# Side-chain substitutions in a nanobody against thioredoxin domain-containing protein 12

A tryptophan immediately before a pair of closely spaced cysteines is the landmark of this site on thioredoxin domain-containing protein 12 from Euthyneura. The binder was a nanobody (VHH), numbered here sequentially along its chain. Nothing was measured in the laboratory: every structure was computed, and each effect was judged from the predicted interface.

Target sequence: MAPFMMLAASALLGSVSAATEQMKSWGKNIHWVSFKEGQRIAREQKKPAMVVIHKSWCRACKALRPRFANSPEIEAMSNDFIMINVEDDDEPRGSEYKPDGAYIPRILFLGPDGQVLNHVFNQKGNSMYKFYYSDAFSIVESMKQVLRLTSGSGRSPVFKGREL

Starting nanobody: QVKLQQSGGGLVQPGGSLRLSCAASESITGPNVMGWYRQAPGNQRELVATITSDGITKYADSVKGRFTISRDNAKNTVYLQMNNLEPGDTAVYYCNLQIEGRGGRIEDYWGQGTQVTVSS

Predicted complex (target, then binder):
Amino acid sequence: MAPFMMLAASALLGSVSAATEQMKSWGKNIHWVSFKEGQRIAREQKKPAMVVIHKSWCRACKALRPRFANSPEIEAMSNDFIMINVEDDDEPRGSEYKPDGAYIPRILFLGPDGQVLNHVFNQKGNSMYKFYYSDAFSIVESMKQVLRLTSGSGRSPVFKGREL
Amino acid sequence: QVKLQQSGGGLVQPGGSLRLSCAASESITGPNVMGWYRQAPGNQRELVATITSDGITKYADSVKGRFTISRDNAKNTVYLQMNNLEPGDTAVYYCNLQIEGRGGRIEDYWGQGTQVTVSS
């Protein structure tokens, strides 16, 4: 029975690659991945990454989540990034992922080589908490900055049109 | 400074049960999470279970259905009920408390550790 074999294969593939419900709560149309998978994909596709570091119990994280999820600008721009969502103990341990401290939420950007871009931060935010964002507008501004920094290695008709 | 005092633990036969307790030295206000981690000799510390201040629980896959975390906020205490214990559950168990402070800072506190041994 061909239908039986197709159903089994589909179930296995779906369960391996599906984003979790908590990841989808940050934007259902964003292709969320784990940290390890995201680093691998970013290098393979030569794309920058955004890493959203948060805790399930954090009030500031819960406040940011709907503002992030409901931003059409973030959703549209997410196609140009590897979007990495890490909750609680999934947070990467290295000191490079806490450049100015371990506060939450933190949003960090990685270059295509996986290096944290420390110079990309919320410039209009609190200087004691550079990677703390409270609104989608500030996040979009940092996403734009990253794309400008990495566009030299890629091609974009939109960038050429805007330059004119 | 918050201190965490653990109690419970000990030696138990496979299939047996134990209950761990961890009391904070003062009332905890604001968003926080309490939990249990464990470390066997030669291994990295691993998550066992957590419970948030608003009651949301999370379990490691290896303990789901066997362990239950609960908290009594009036006593500033978290509990881990461990049922159907297996030799692989043998470890030092550490209580953890994380509190969200101002500006998203995390205050992080650890208990002294409690040995749990499941004889084979």
């Amino acid at each position: 029975m061909a239908p039986f074999m197709m159903l089994a294969a589909s179930a296995l593939l779906g369960s391996v690659s599906a984003a979790t419900e908590q990841m989808k709560s940050w934007g259902k149309n964003i292709h969320w991945v784990s940290f390890k998978e995201g680093q691998r994909i970013a290098r393979e596709q030569k794309k920058p990454a955004m890493v959203v570091i948060h805790k399930s119990w954090c009030r500031a994280c819960k406040a940011l989540r709907p503002r992030f999820a409901n931003s059409p600008e973030i959703e549209a721009m997410s196609n140009d990034f590897i979007m990495i969502n890490v909750e609680d103990d999934d947070e990467p341990r290295g000191s490079e992922y806490k450049p100015d401290g371990a506060y939450i939420p933190r949003i960090l950007f990685l270059g295509p080589d996986g290096q944290v871009l420390n110079h990309v931060f919320n410039q209009k935010g609190n200087s004691m908490y550079k990677f703390y964002y409270s609104d989608a507008f500030s996040i979009v501004e940092s996403m734009k900055q990253v794309l400008r920094l990495t566009s030299g290695s890629g091609r974009s008709p939109v960038f050429k049109g805007r330059e004119l | 400074q918050v201190k965490l005092q653990q109690s419970g633990g000990g030696l138990v036969q496979p299939g047996g049960s134990l209950r761990l307790s961890c009391a904070a030295s003062e009332s905890i206000t604001g968003p926080n999470v309490m939990g249990w981690y464990r470390q066997a000799p030669g291994n990295q510390r691993e998550l066992v279970a957590t419970i948030t201040s608003d009651g949301i629980t999370k379990y490691a896959d290896s303990v789901k259905g066997r362990f239950t975390i609960s908290r009594d906020n009036a006593k500033n205490t978290v509990y881990l009920q461990m049922n159907n214990l297996e030799p692989g559950d043998t470890a030092v168990y550490y209580c953890n408390l994380q509190i969200e402070g101002r500006g998203g800072r995390i205050e992080d506190y650890w208990g002294q550790g409690t040995q749990v041994t499941v004889s084979s």

In the starting model, the target's Trp57 was surrounded by residues from all three binding loops, CDR1, CDR2 and CDR3. CDR3 also reached the target's Ile104 and Tyr129, while the binder's framework Tyr37 met the target's Asp89. Each mutant was made from, and compared with, the best design so far.

## 1. I106M

The binder's Ile106, in CDR3, rested against the target's Trp57 and Ile104. When it came to I106M, predicted binding got worse. The mutant could not be placed reliably, so its contacts were unknown. Methionine is also hydrophobic, but its flexible chain may have filled the space less firmly than branched isoleucine.

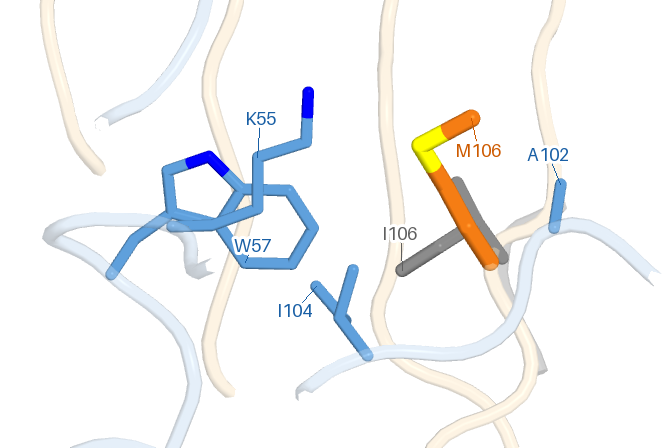
I106M near the target's Trp57 and Ile104, with the old side chain gray, the new one orange and target residues blue. The close-ups each come from a single predicted structure, whose polar contacts are dashed; some don't hold up in repeat predictions, and the text doesn't count them.

## 2. N32E and E100Y

The binder's Asn32, in CDR1, grazed the target's Trp57. Glu100, in CDR3, lay against target residues Trp57, Cys58 and Arg59 and hydrogen-bonded to the backbone of Arg59 and Ala60. In a word, the prediction for this pair was worse. No dependable complex emerged. A carboxylate suits the exposed backbone NH groups at the start of a helix, so its loss was a plausible cause, although N32E could have contributed.

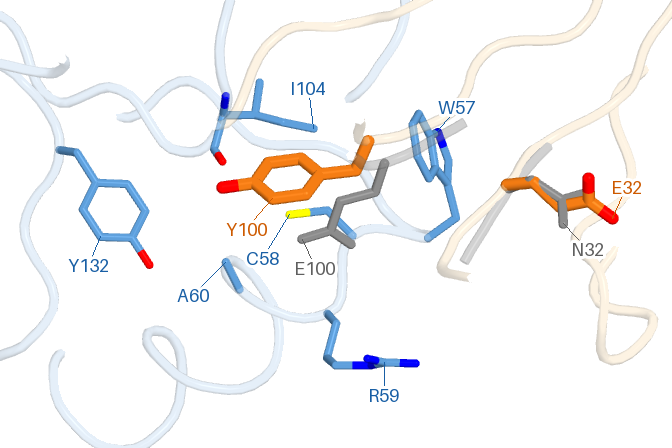
E100Y and N32E laid onto the earlier pose, near the target's Trp57, Cys58, Arg59 and Ala60.

## 3. N32D and G103N

Both original binder residues were peripheral: Asn32 brushed the target's Trp57, and Gly103 in CDR3 skirted its Tyr103 and Tyr129. Checked in silico, the mutant looked like a downgrade. Its position on the target was uncertain, and such faint contacts did not explain why. Either the new charge or the loss of glycine's backbone freedom might have been responsible.

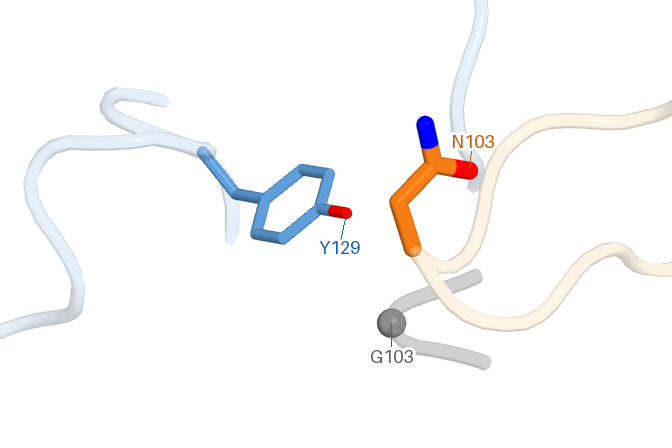
G103N laid onto the earlier pose, beside the target's Tyr129.

## 4. G30N and D54N

The binder's Gly30, in CDR1, only just reached the target's Arg59, while Asp54 in CDR2 formed a salt bridge with the target's Lys62. With these substitutions, expected binding declined. The model found no convincing arrangement. Asparagine keeps aspartate's shape without its charge, which would remove the salt bridge, but that effect was not separated from G30N.

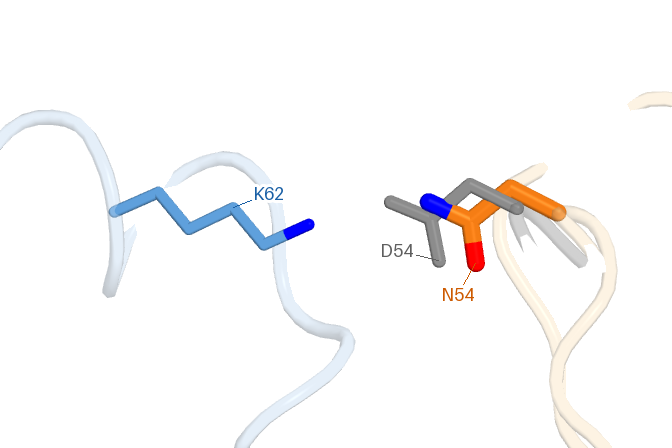
D54N beside the target's Lys62.

## 5. Q98P and I99P

In the binder's CDR3, Gln98 leaned on the target's Trp57, which Ile99 touched only lightly. The computed verdict was, in short, worse. No reliable binding geometry was obtained. Consecutive prolines restrict the backbone and remove its NH donors, and they may have distorted the approach to the tip of the loop.

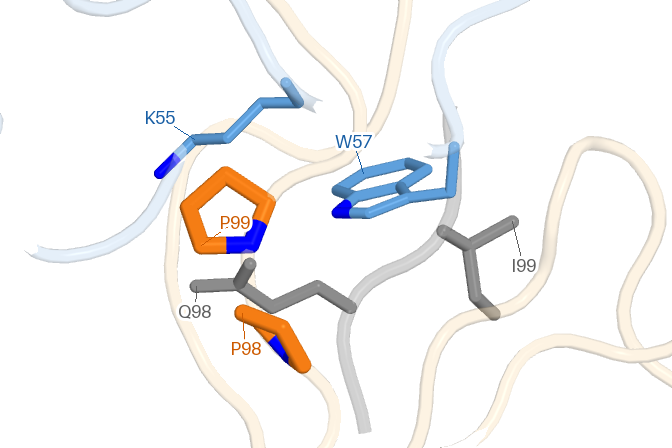
Q98P and I99P laid onto the earlier pose, near the target's Lys55 and Trp57.

## 6. G104L

The binder's Gly104, in CDR3, made a backbone-to-backbone hydrogen bond with the target's Ile104. In the model, G104L looked like a large upgrade, and it was carried forward. Leucine kept that bond, nestled among the target's Tyr103, Tyr129 and Tyr132, and added a hydrogen bond from its backbone to Tyr129. Covering this aromatic patch with a hydrophobic side chain probably outweighed the loss of the bond between the binder's Glu100 and the backbone of the target's Ala60.

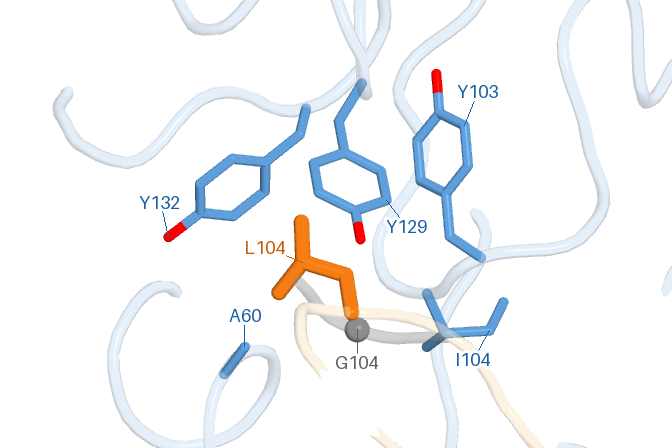
G104L among the target's Tyr103, Ile104, Tyr129 and Tyr132.

## 7. L104V

The binder's new Leu104 contacted the target's tyrosine cluster and the backbone of its Ile104. As for L104V, predicted binding weakened, so leucine stayed. Valine retained the tyrosine contacts and the bond to Ile104 but lost the hydrogen bond to Tyr129. Being shorter and branched nearer the backbone, it probably filled the patch less well.

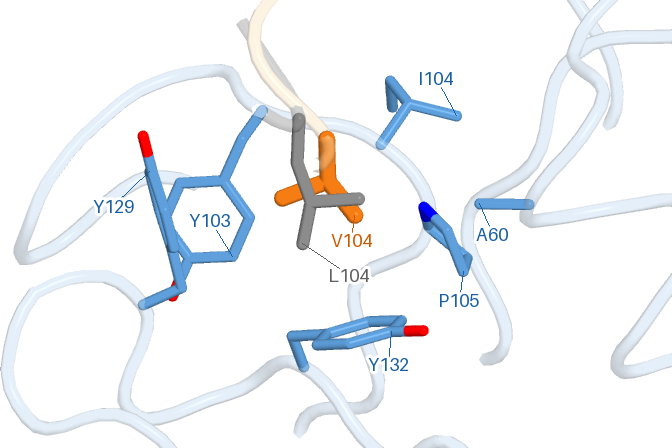
L104V with the target's Tyr103, Ile104, Tyr129 and Tyr132.

## 8. N32Y and V33A

In the binder's CDR1, Asn32 lay at the edge of the target's Trp57 and Val33 sat against it. Summed up in a word, the prediction was better, and both substitutions were kept. Tyr32 remained marginal and Ala33 still met Trp57, so the contacts offered no clear explanation. Alanine may have given the ring more room, or tyrosine may have steadied the loop.

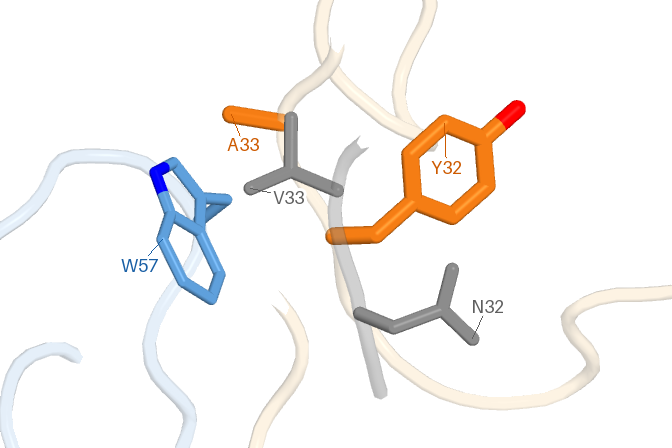
V33A and N32Y beside the target's Trp57.

## 9. Y32W and A33F

The binder's Tyr32 skimmed the target's Trp57, with Ala33 in direct contact. Tested computationally, this pair looked like a large downgrade and was dropped. Trp32 was still peripheral, and Phe33 still met Trp57. A phenyl ring might have crowded a space that had accommodated alanine and valine, although Y32W could not be excluded as the cause.

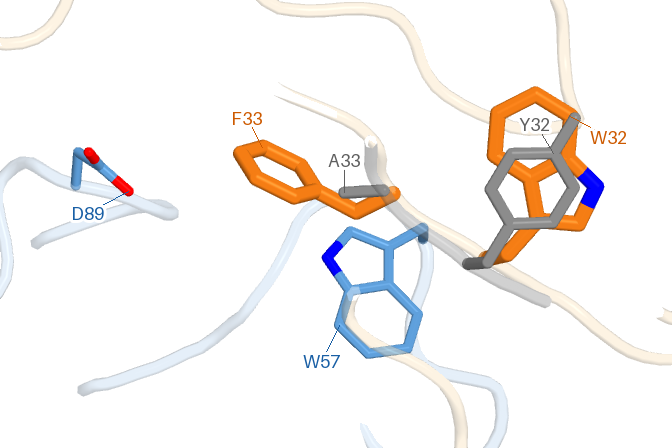
A33F and Y32W near the target's Trp57 and Asp89.

## 10. P31Q and L104F

The binder's Pro31, in CDR1, lay against the target's Trp57 and Arg59, while Leu104 occupied the tyrosine cluster. For this mutant, predicted binding got far worse. Gln31 kept proline's contacts and added a hydrogen bond to the target's Lys62. Phe104 retained the backbone bond and its contacts with Tyr129 and Tyr132, but exchanged the target's Tyr103 for Ala60. The binder's Glu100 gained contact with the target's Cys58 and lost a salt bridge that it had by then formed with Arg59. Either a poorly fitting ring or a looser CDR1 could have shifted the interface.

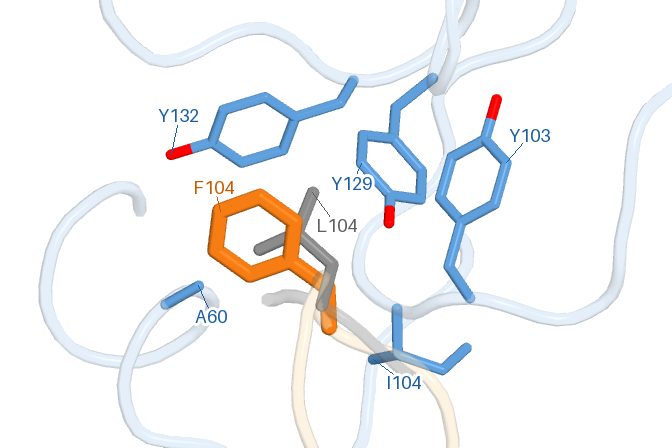
L104F with the target's Ala60, Tyr103, Tyr129 and Tyr132.

## 11. Y32L and L104Y

The binder's Tyr32 had only glancing contact with the target's Trp57, whereas Leu104 engaged the tyrosines and the backbone of the target's Ile104. Put briefly, the computed result was far worse. The mutant had no trustworthy placement. Tyrosine may have been too bulky at position 104, but this pair could not distinguish that from the loss of the ring at position 32.

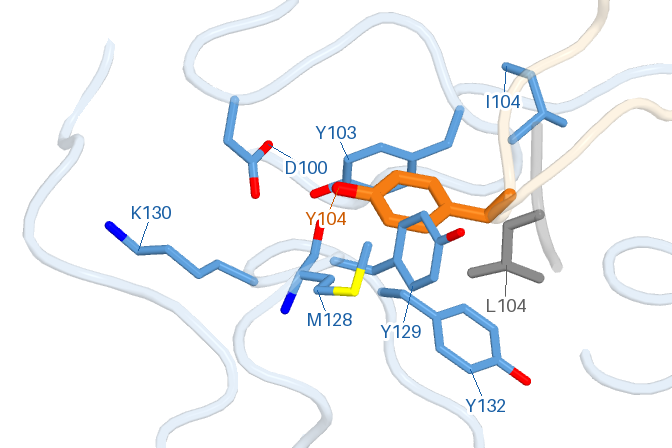
L104Y laid onto the earlier pose, near the target's Tyr103, Ile104, Tyr129 and Tyr132.

## 12. T52S and I99K

The binder's Thr52, in CDR2, pressed against the target's Trp57, and Ile99 lay at the ring's fringe. In silico the pair looked like an upgrade, and it became the best design so far. Ser52 kept the contact and Lys99 remained peripheral, leaving the gain unexplained. Removing a methyl group may have eased the fit, or lysine may have suited an outlying position better than isoleucine.

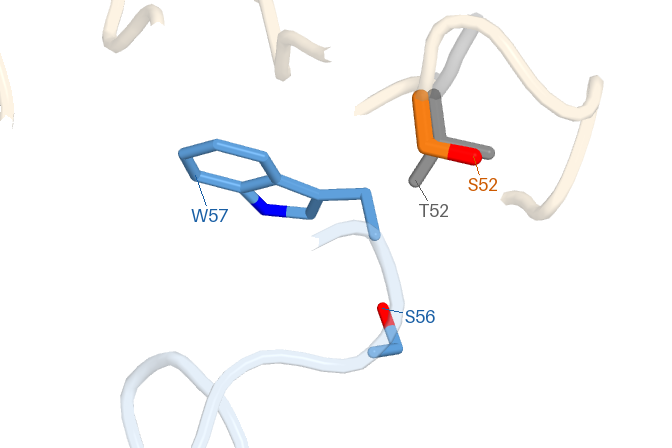
T52S beside the target's Ser56 and Trp57.

## 13. R105K

The binder's Arg105, in CDR3, had hydrogen-bonded to the target's Tyr129 at the start but now merely brushed Tyr103 and Tyr129. With R105K, expected binding stayed about where it was, and arginine was retained. Lysine made the same faint contacts and preserved the charge, suggesting that the guanidinium group was contributing little.

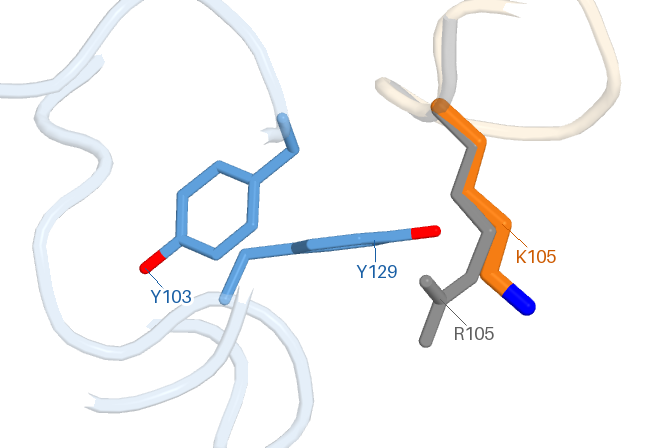
R105K near the target's Tyr103 and Tyr129.

## 14. D54F and Q98F

The binder's Asp54 paired with the target's Lys62, while Gln98 contacted the target's Trp57 and now also hydrogen-bonded to its Lys55. The prediction can be summarized as far worse. No credible complex was modelled. Phenylalanine can supply neither polar interaction, and the added bulk may also have interfered, although the individual effects were not resolved.

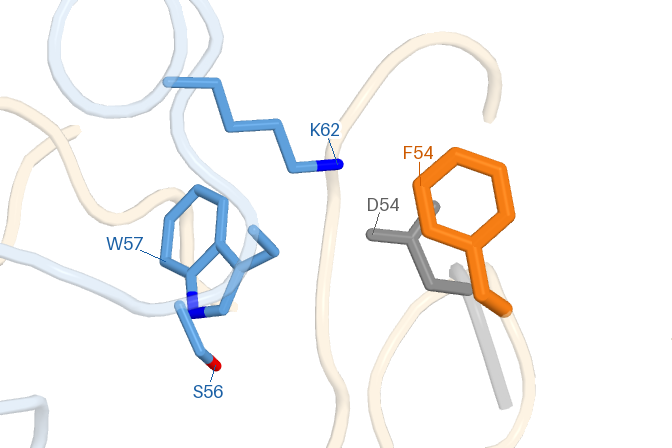
D54F laid onto the earlier pose, near the target's Trp57 and Lys62.

## 15. L104Y

The binder's Leu104 touched the target's Tyr103, Tyr129 and Tyr132, and its backbone bonded to Ile104 and Tyr129. Modelled alone, L104Y looked like a downgrade. Tyrosine kept the bond to Ile104 and the contacts with Tyr129 and Tyr132 but no longer reached Tyr103, and the backbone bond to Tyr129 passed to the binder's Gly103. Phenylalanine had also lost Tyr103, which suggested that a flat ring fitted this patch less well than leucine.

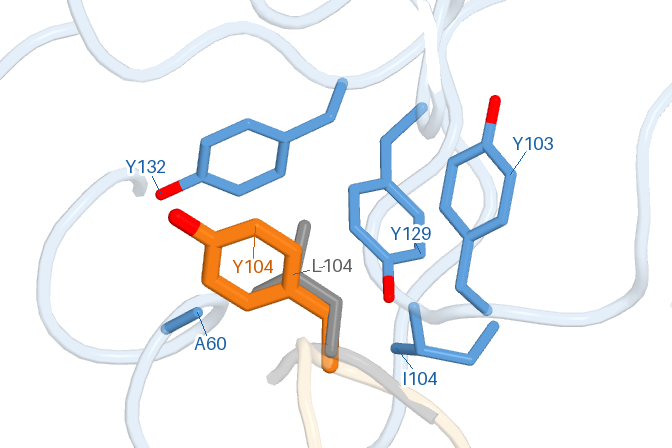
L104Y with the target's Tyr103, Ile104, Tyr129 and Tyr132.

## 16. G30F

The binder's Gly30 lay just within reach of the target's Arg59. In the case of G30F, predicted binding was essentially unchanged, and glycine remained. Phe30 was equally marginal, so the ring probably found little surface to cover. Elsewhere, the binder's framework Gln44 ceased to rest against the target's Arg93, without evident cost.

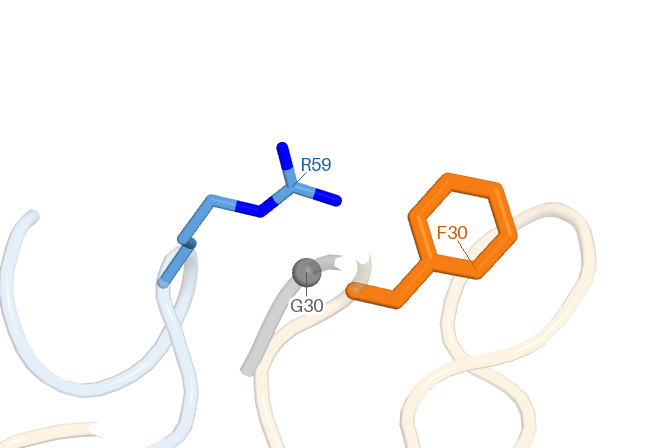
G30F near the target's Arg59.

## The final design and the target's preferences

The best design overall was mutant 12, carrying N32Y, V33A, T52S, I99K and G104L. Its interface was modelled with confidence, and its predicted binding was far better than that of the starting nanobody.

Final nanobody: QVKLQQSGGGLVQPGGSLRLSCAASESITGPYAMGWYRQAPGNQRELVATISSDGITKYADSVKGRFTISRDNAKNTVYLQMNNLEPGDTAVYYCNLQKEGRGLRIEDYWGQGTQVTVSS

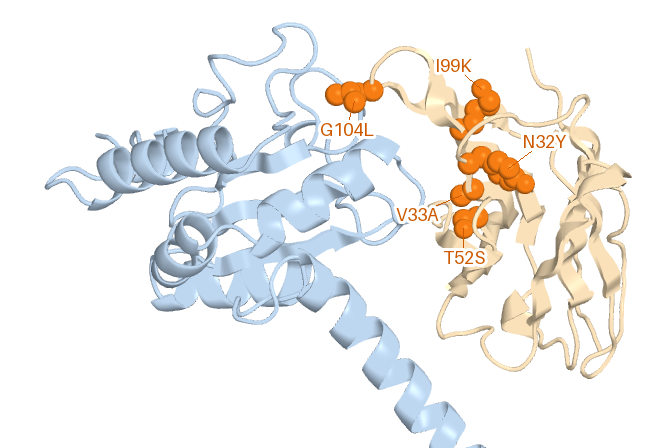
The final complex, with the target pale blue, the binder pale orange and side chains that differ from the start shown as orange spheres.

The clearest preference in the predictions was for leucine at binder position 104, covering the target's Tyr103, Tyr129 and Tyr132 while its backbone bonded to the target's Ile104. Glycine, valine and tyrosine each did less well there.

The target's Trp57 was enclosed by the binder's Pro31, Ala33, Ser52, Gln98 and Ile106. The predictions favored isoleucine over methionine at 106, and designs with small residues at 33 and 52, although those arrived together with Tyr32 and Lys99, respectively.

Around this core, the favored designs kept polar partners for the target's charges: binder Glu100 for Arg59, Asp54 for Lys62 and Gln98 for Lys55. The binder's Lys58, facing the target's Glu87 and Asp88, and its framework contacts with Asp89 and Arg93 also belonged to the interface but were never substituted. Binder positions 30 and 105 tolerated the single changes made alone there. On the evidence of paired substitutions, the predictions argued against removing the acids at 54 and 100, placing consecutive prolines in CDR3, or introducing bulky rings at 33 and 98 beside the target's tryptophan.